A nanobody against nucleoside 2-deoxyribosyltransferase

Our starting design is a nanobody of 115 residues, modelled against the C-terminal region of nucleoside 2-deoxyribosyltransferase.

The target sequence: MSLLRPKKIYLAGGIHGLSEVQASEWRSYAAMMLMRHGMEVIDPLRGRRAADGYYNGASYNPAEIVLRDKNDILTSDAVLAEYTDPHRNYAGTSMEILFAYEHMKPVVVWSQYADSYWIRYHATIILPTLDDCIKFLANFW

The starting nanobody: QVQLQESGGGLVQAGGSLRLSCAASGSTVSNLLMTWYRQAPGKQREWVATMGQSGKPVYASSVEGRFTLSRDNAKNTVYLQMNSLKPEDTAVYYCNLFLGRIRYWGQGTQVTVSS

Structure prediction before any mutation:
């Protein structure tokens, strides 16, 4: 049995306009659980600061954020995409799902409400709970 | 061409068992994502169980402990053993194969669990 490097999971999902809790709590939990399964995570929130408790891109160059996020996806083995709030704007997450698909990265979508044919087409699988997504990723390879 | 052929559905009393089969032709199942979904009348399609490249199954919480997903690579077939069936398991069950970028669906097989 050869030594395998840990699989890296990119944690896509809502960021802009969200509170620190909304954007970071599920990512912290997912990171802990994925690491317990011997995986690594790539968290797009790393090094970003919330202003008045909310994430706001106004102080960041969009090209720098988008190019880093694209590179993060390219270096990952799979994407876990949070898509849980039917009233939230997921434009960035949807573009990341497409980008991952085009670069042959498995995309696991966490949602009970993602019924768009665009998301259903590009997602490897859509699962109703975060724990289901984590179990899937831990047992996929 | 990949084709999926589902079988094993039927009418069963609560507490009973059924085994669904999904036979694939035109591709091997050993390195692919095989998933069972179900859809009850008037409800959205619901994930039931999946098996990926590792061969280790993952189940929805509503069926874990009662359903068992297995794969026979020699027969190119995935099985869903359904035990301790409940009326709420009544649905059309669909097999899905994800091969690279392409999804294949079976026609569905009806499972009806009477009380």
């Amino acid at each position: 049995m050869s030594l395998l490097r840990p699989k890296k999971i990119y944690l896509a999902g809502g960021i802009h306009g969200l509170s620190e809790v909304q954007a970071s709590e599920w990512r912290s939990y997912a990171a802990m659980m994925l690491m317990r399964h011997g995986m690594e995570v790539i968290d797009p929130l790393r090094g970003r600061r919330a202003a008045d408790g909310y994430y706001n891109g106004a102080s960041y160059n969009p090209a720098e954020i988008v190019l880093r996020d694209k590179n993060d996806i390219l270096t990952s083995d799979a994407v876990l995409a949070e898509y849980t709030d039917p009233h939230r704007n997921y434009a960035g997450t949807s573009m990341e799902i497409l980008f991952a698909y085009e670069h042959m990265k498995p995309v696991v979508v966490w949602s009970q409400y993602a019924d768009s044919y665009w998301i259903r087409y590009h997602a490897t699988i859509i699962l109703p709970t975060l724990d289901d997504c984590i179990k899937f990723l831990a047992n996929f390879w | 061409q990949v084709q999926l052929q589902e079988s094993g559905g039927g009418l069963v009393q609560a507490g009973g068992s059924l085994r669904l089969s999904c036979a694939a032709s035109g591709s091997t199942v050993s390195n692919l994502l095989m998933t069972w979904y179900r859809q009850a009348p008037g409800k959205q399609r619901e994930w039931v169980a999946t098996m990926g490249q590792s061969g280790k199954p993952v189940y929805a919480s509503s069926v874990e402990g009662r359903f068992t997903l297995s794969r026979d690579n020699a027969k190119n077939t995935v099985y869903l053993q359904m035990n301790s069936l409940k009326p709420e398991d009544t649905a059309v069950y669909y097999c899905n194969l994800f091969l690279g970028r392409i999804r294949y669906w079976g026609q569905g097989t009806q499972v009806t669990v009477s009380s």

Every structure and binding outcome here is a computational estimate, and none has been measured. Residues are numbered sequentially along each chain, not by an antibody scheme.

In the binder's CDR2, Q53, S54, K56 and V58 lie along target K135 and N139 to W141. Binder L33 and T50 rest on target F136, while the framework sets W47 against target L127 and D132 and pairs E64 with target K135. In CDR3, F98 and R103 meet target T124, and R101 reaches target Y101, E102 and M104. Each mutant is made from the best design so far, which we call the template.

1. What do G52I, Q53R and F98L do to binding? They are predicted to weaken it severely. In the template, G52 and Q53 sit by target F140, and F98 leans on target T124. The mutant cannot be placed reliably, so crowding where glycine gives way to isoleucine is only a guess.

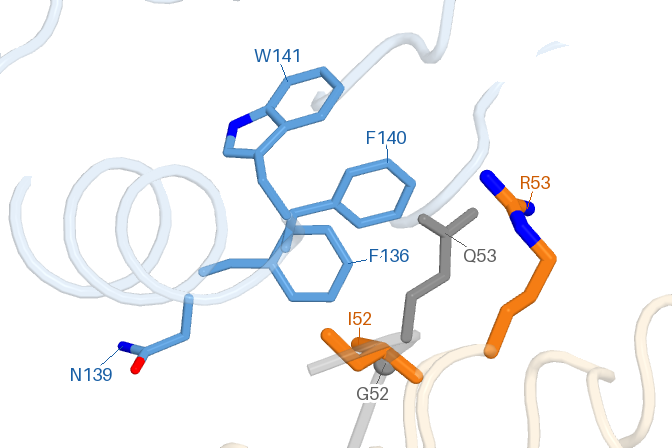
G52I and Q53R near target F136, N139, F140 and W141, with old side chains gray, new ones orange and target residues blue. In every panel, a dashed line is a polar contact in that particular model; a bond that most other predictions lack is treated as absent in the text.

2. Is the Q53D, S54I mutant worse at binding than the template? Yes, far worse, by prediction. Both original residues make main-chain hydrogen bonds with target F140, and S54 also bonds to the backbone of target N139. No dependable pose emerges to show which replacement is at fault.

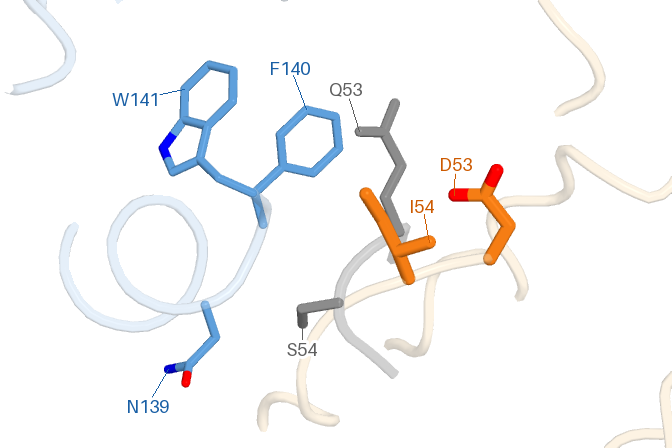
Q53D and S54I beside target N139, F140 and W141.

3. Do L33I, S54N and F98W weaken or strengthen the grip? They greatly weaken the modelled grip. The original side chains touch target F136, W141 and T124, respectively. Reshaping three separate patches may spoil the fit, but the mutant's position is too uncertain to tell.

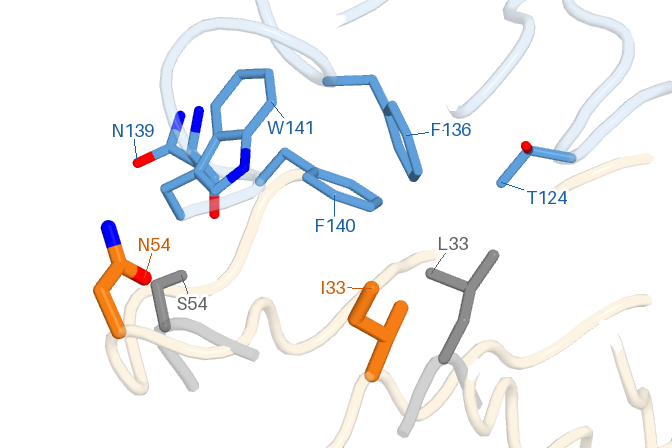
L33I and S54N with target T124, F136 and N139 to W141.

4. Do T50R and V58F raise, lower or preserve binding? They lower predicted binding sharply, leaving no trustworthy pose. Binder T50 nestles against target I125 and F136, and V58 against target K135 and N139. Both replacements are much larger, and arginine would bring charge to a hydrophobic patch, a plausible penalty.

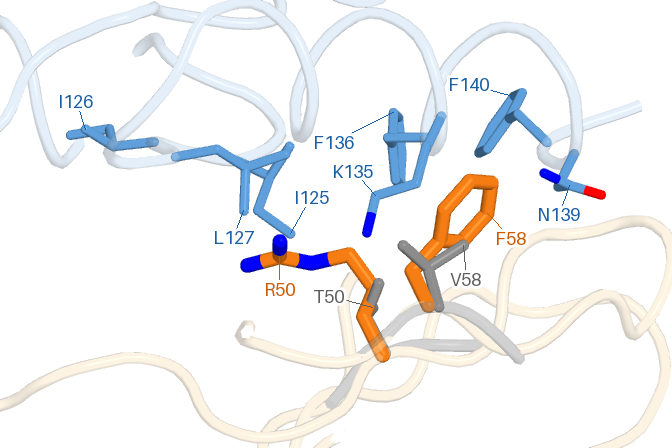
T50R and V58F laid onto the template's pose, with target residues including I125, L127, K135, F136 and N139.

5. What happens with Q53F, S54T and V58N? Computed binding falls steeply. The template's residues here contact target K135 and N139 to W141, but the mutant finds no convincing seat. Trading valine's nonpolar surface for an amide may contribute.

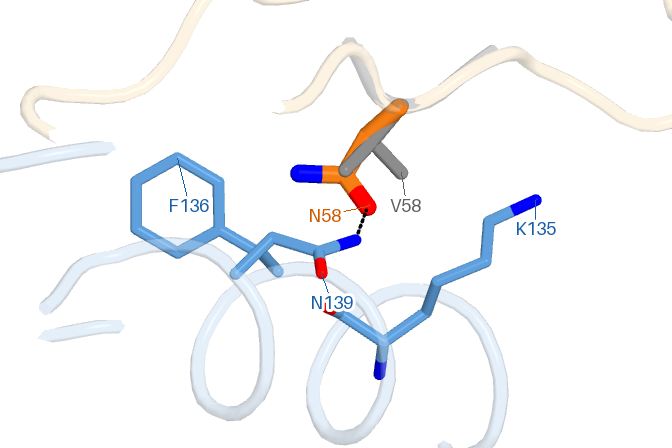
V58N beside target K135, F136 and N139.

6. Is the T50F, Y59I, F98P mutant a poorer binder? Yes, it is predicted to be much poorer. Binder F50 keeps target F136 but loses I125, I59 makes no lasting contact, and P98 only grazes target T124. Binder S54 also loses its hold on target F140 and W141, suggesting that CDR2 shifts.

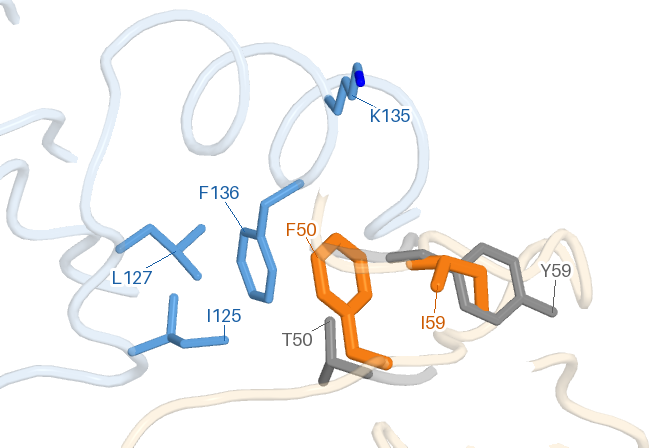
T50F and Y59I with target I125, L127, K135 and F136.

7. Would F98Y with I102L loosen or tighten the grip? The pair loosens it in the model. Binder Y98 still rests on target T124, and position 102 makes no stable contact before or after. The main-chain bond from binder Q53 to target F140 disappears, but the local contacts do not explain the decline.

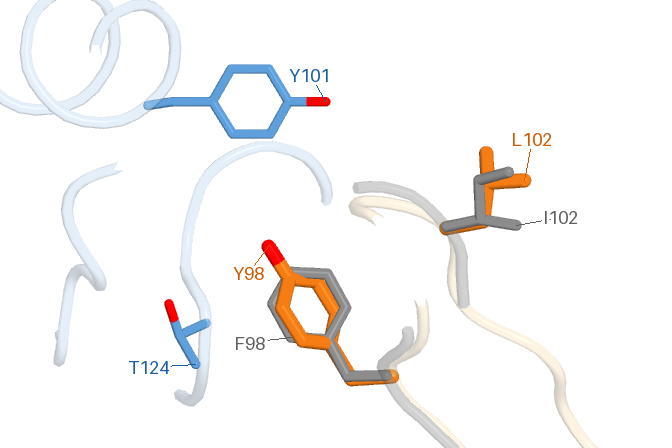
F98Y and I102L near target Y101 and T124.

8. Does binding rise, fall or hold with L33Q and Y59Q? It is predicted to fall a long way. Binder Q33 reaches target F140 as well as F136, and the backbone of Q59 bonds to target K135. Yet binder T50 loses target I125, and S54 its bond to target F140. An amide against aromatic rings may not repay the cost of shedding water.

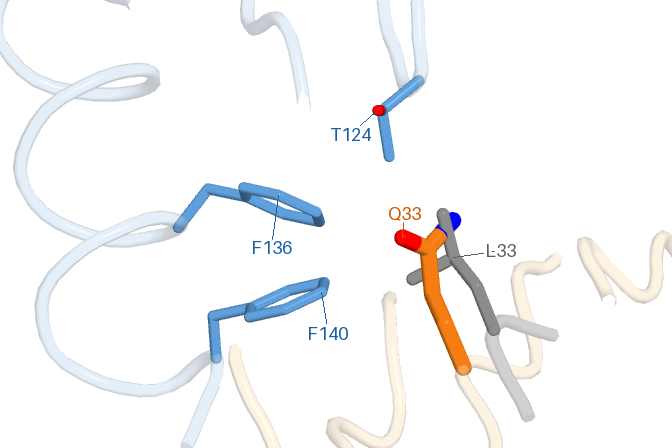
L33Q among target T124, F136 and F140.

9. What do T50I, V58Q and R103E do to binding? They weaken computed binding drastically. The template uses T50 and V58 around target F136 and K135, and R103 to bond with the backbone of target A123 and T124. Glutamate cannot donate such bonds, a possible cause, though no reliable pose confirms it.

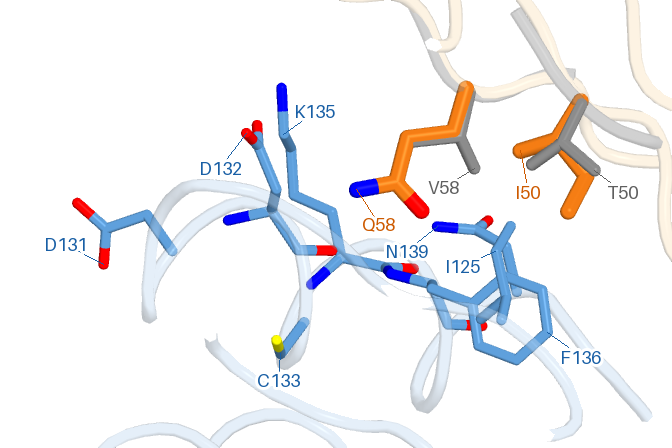
T50I and V58Q laid onto the template's pose, with target residues including I125, D132, K135, F136 and N139.

10. Is the K56R, F98Y mutant worse than the template? No, it is predicted to bind better, and it becomes the template. Where binder K56 simply touches target N139, arginine adds hydrogen bonds to it and to the backbone of target A138. Binder Y98 stays on target T124, while R101 and R103 gain bonds to target Y101 and R120. Arginine's spread of donors plausibly helps, although neither replacement is tested alone.

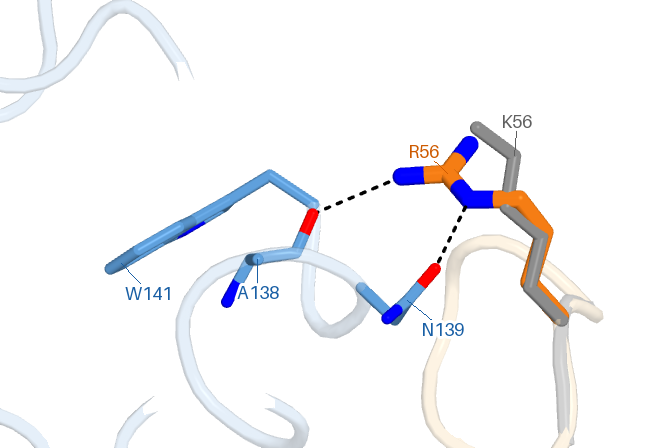
K56R beside target A138, N139 and W141.

11. Do R56H and Y98T weaken or strengthen the grip? They weaken the predicted grip. Binder H56 touches target N139 without arginine's hydrogen bonds, and T98 no longer holds target T124. Both side chains seem too short to do their predecessors' work.

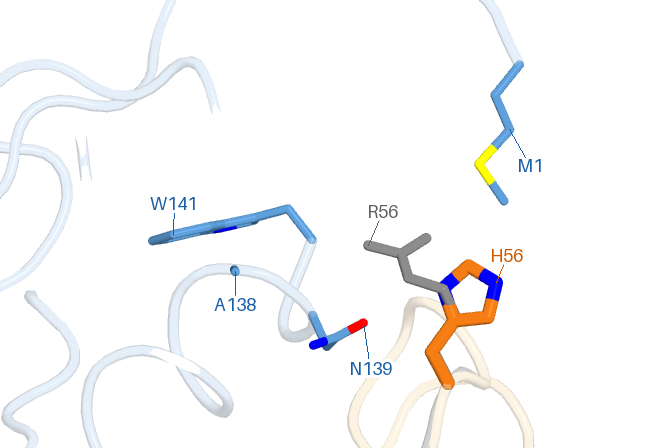
R56H with target M1, A138, N139 and W141.

12. Do L33M and Y98W raise, lower or preserve affinity? They lower the expected affinity. Binder M33 spreads from target F136 onto T124, I125 and F140, and W98 keeps target T124. However, binder T50 loses target I125, and binder R101 its bonds to target Y101. The new side chains may displace useful neighbours.

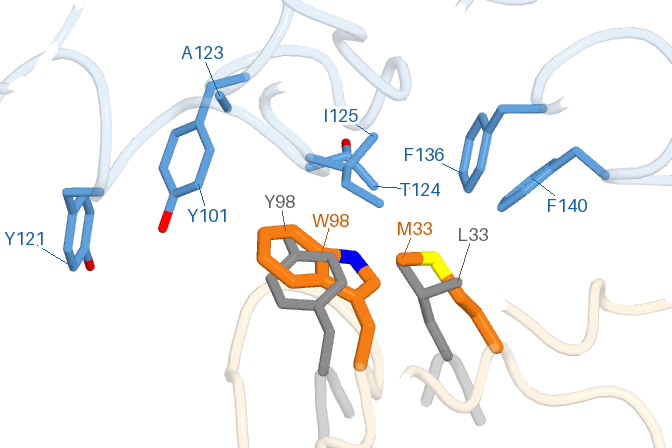
L33M and Y98W among target residues including Y101, T124, I125, F136 and F140.

13. What becomes of binding with L33I, Q53I and Y59F? It drops heavily in the model. Binder I33 exchanges target F136 for F140; position 53 gives up target W141 but gains a main-chain bond to F140; and F59 retains the bond to target K135. Leaving F136 may matter, though these changes hardly explain so large a loss.

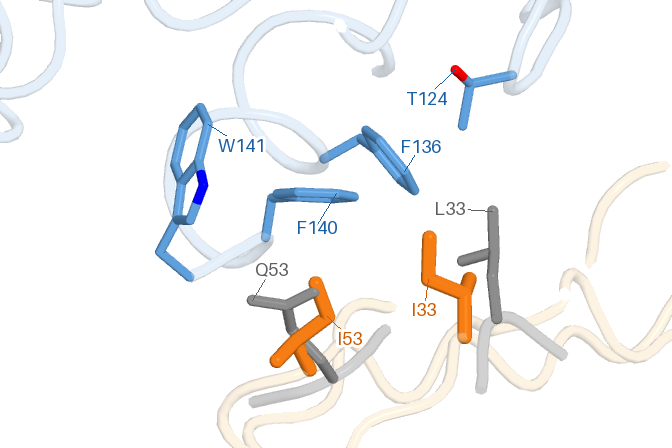
L33I and Q53I with target T124, F136, F140 and W141.

14. Does the T50R, R56L, Y59P mutant bind less well than the template? Yes, far less well by prediction, and it has no credible pose. Arginine again replaces the threonine facing target I125 and F136, leucine cannot reproduce R56's bonds to target A138 and N139, and proline may distort the backbone that bonds to target K135. Any of these could contribute.

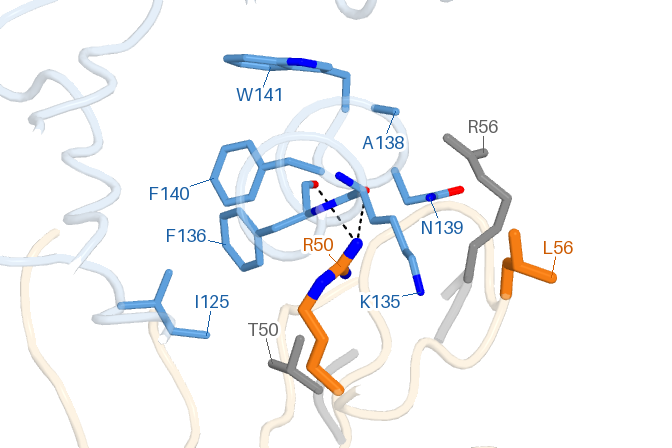
T50R and R56L with target residues including I125, F136, A138 and N139.

15. Would L32N, R101Q and I102L loosen or tighten the grip? They tighten the modelled grip, and all three pass into the template. Binder Q101 loses one hydrogen bond to target Y101 but keeps the bond to its backbone and still lies against target Y101 and M104. Binder positions 32 and 102 make no persistent contact either way, so the contacts leave this gain unexplained.

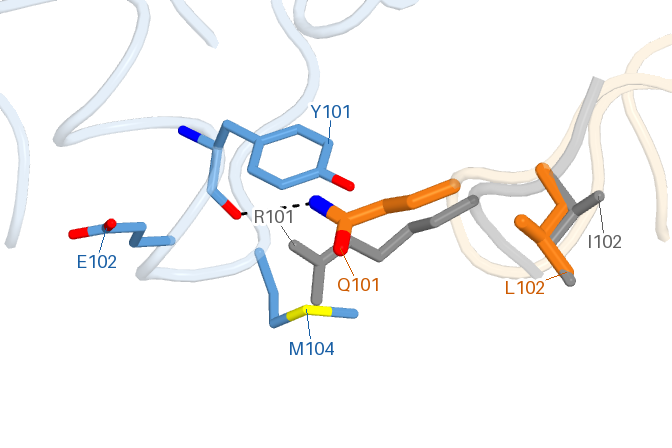
R101Q and I102L near target Y101, E102 and M104.

16. Does binding rise, fall or hold with T50V, S54F and R56Q? Predicted binding falls. Binder V50 preserves the packing on target I125 and F136. F54 and Q56 still touch target W141 and N139, but their positions' hydrogen bonds vanish, as does that from binder Y59 to target K135. Losing these with nothing in return probably hurts.

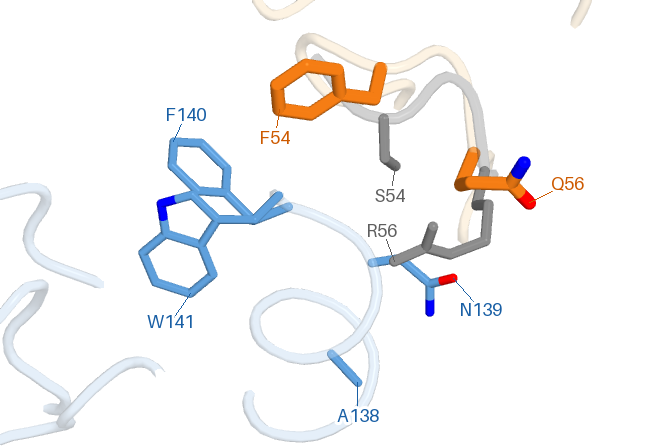
S54F and R56Q beside target A138 to W141.

17. What do Q53P, S54P and R103H do to binding? They strengthen it in the prediction, giving a new template. Binder P53 only brushes target F140, while P54 lies against both F140 and W141. Hydrogen bonds are lost at both positions and between binder R56 and target A138, and H103 keeps only the bond to target A123. In exchange, binder L102 meets target Y121, and the backbone of Q101 bonds to target Y101. Proline may stiffen the loop and suit the aromatic rings, but its share cannot be separated from histidine's.

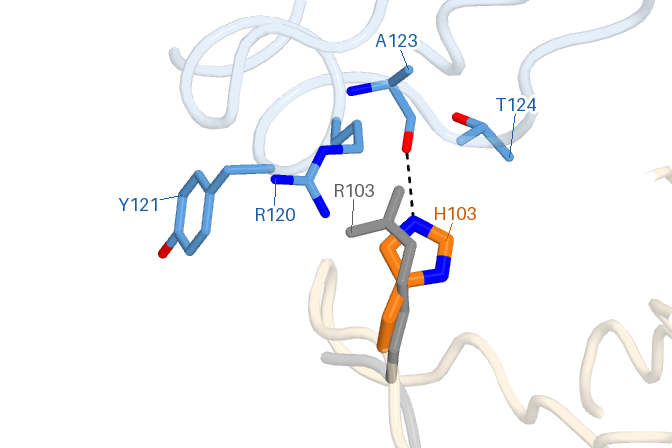
R103H with target R120, Y121, A123 and T124.

18. Is the P54N, R56D, Y98T mutant worse at binding than the template? Yes, it is computed to be far worse. Binder N54 trades contact with target F140 and W141 for a bond to the backbone of target N139. D56 and T98 scarcely reach target N139 and T124, and the contacts just gained by binder Q101 and L102 disappear. One new hydrogen bond apparently cannot cover these losses.

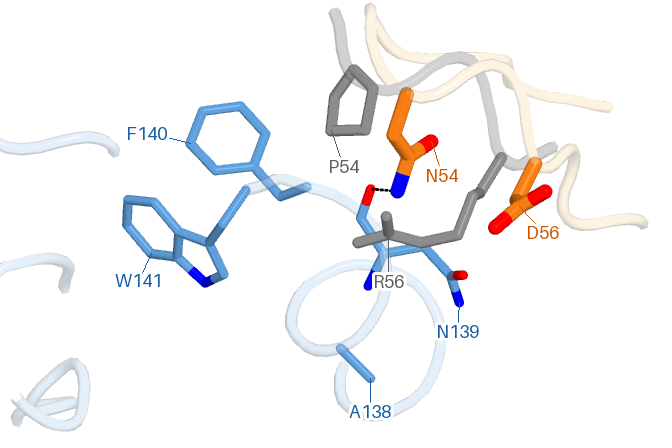
P54N and R56D beside target A138 to W141.

The best design overall is mutant 17, which is predicted to bind far better than the start and has a confidently modelled interface. It carries L32N, Q53P, S54P, K56R, F98Y, R101Q, I102L and R103H.

Its sequence: QVQLQESGGGLVQAGGSLRLSCAASGSTVSNNLMTWYRQAPGKQREWVATMGPPGRPVYASSVEGRFTLSRDNAKNTVYLQMNSLKPEDTAVYYCNLYLGQLHYWGQGTQVTVSS

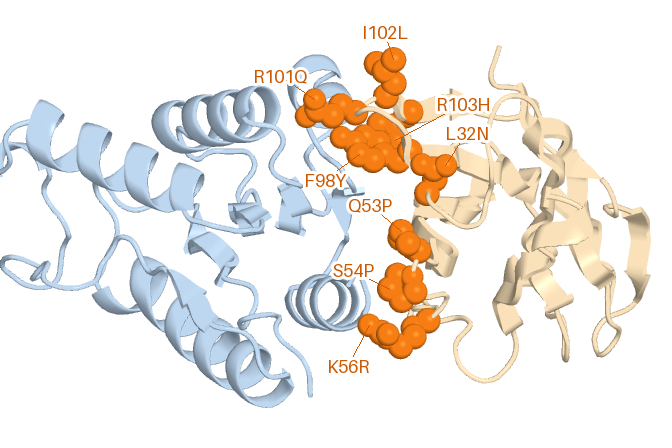
The whole final complex, with the target pale blue, the binder pale orange and side chains that differ from the start as orange spheres.

What, then, does this target want? Since replacements always come in groups, each preference is an inference. Around target I125, K135 and F136, the predictions favor the binder's original, modestly sized L33, T50 and V58, with Y59 alongside. Framework W47 and E64 supply packing and a salt bridge, though neither is varied. At the target's C-terminal end, they favor prolines at binder 53 and 54, the latter against target F140 and W141, and a long hydrogen-bond donor, arginine, at 56 facing target N139. In CDR3 they favor aromatic Y98 on target T124, polar Q101 at target Y101, hydrophobic L102 on target Y121 and H103 bonding to the backbone of target A123.

The predictions argue against bulk or charge at binder 50, substitutes for L33 or V58, shorter side chains at 56 and small ones at 98. They also favor overall fit above extra contacts, since a mutant can touch more of the target and fare worse, or give up hydrogen bonds and fare better.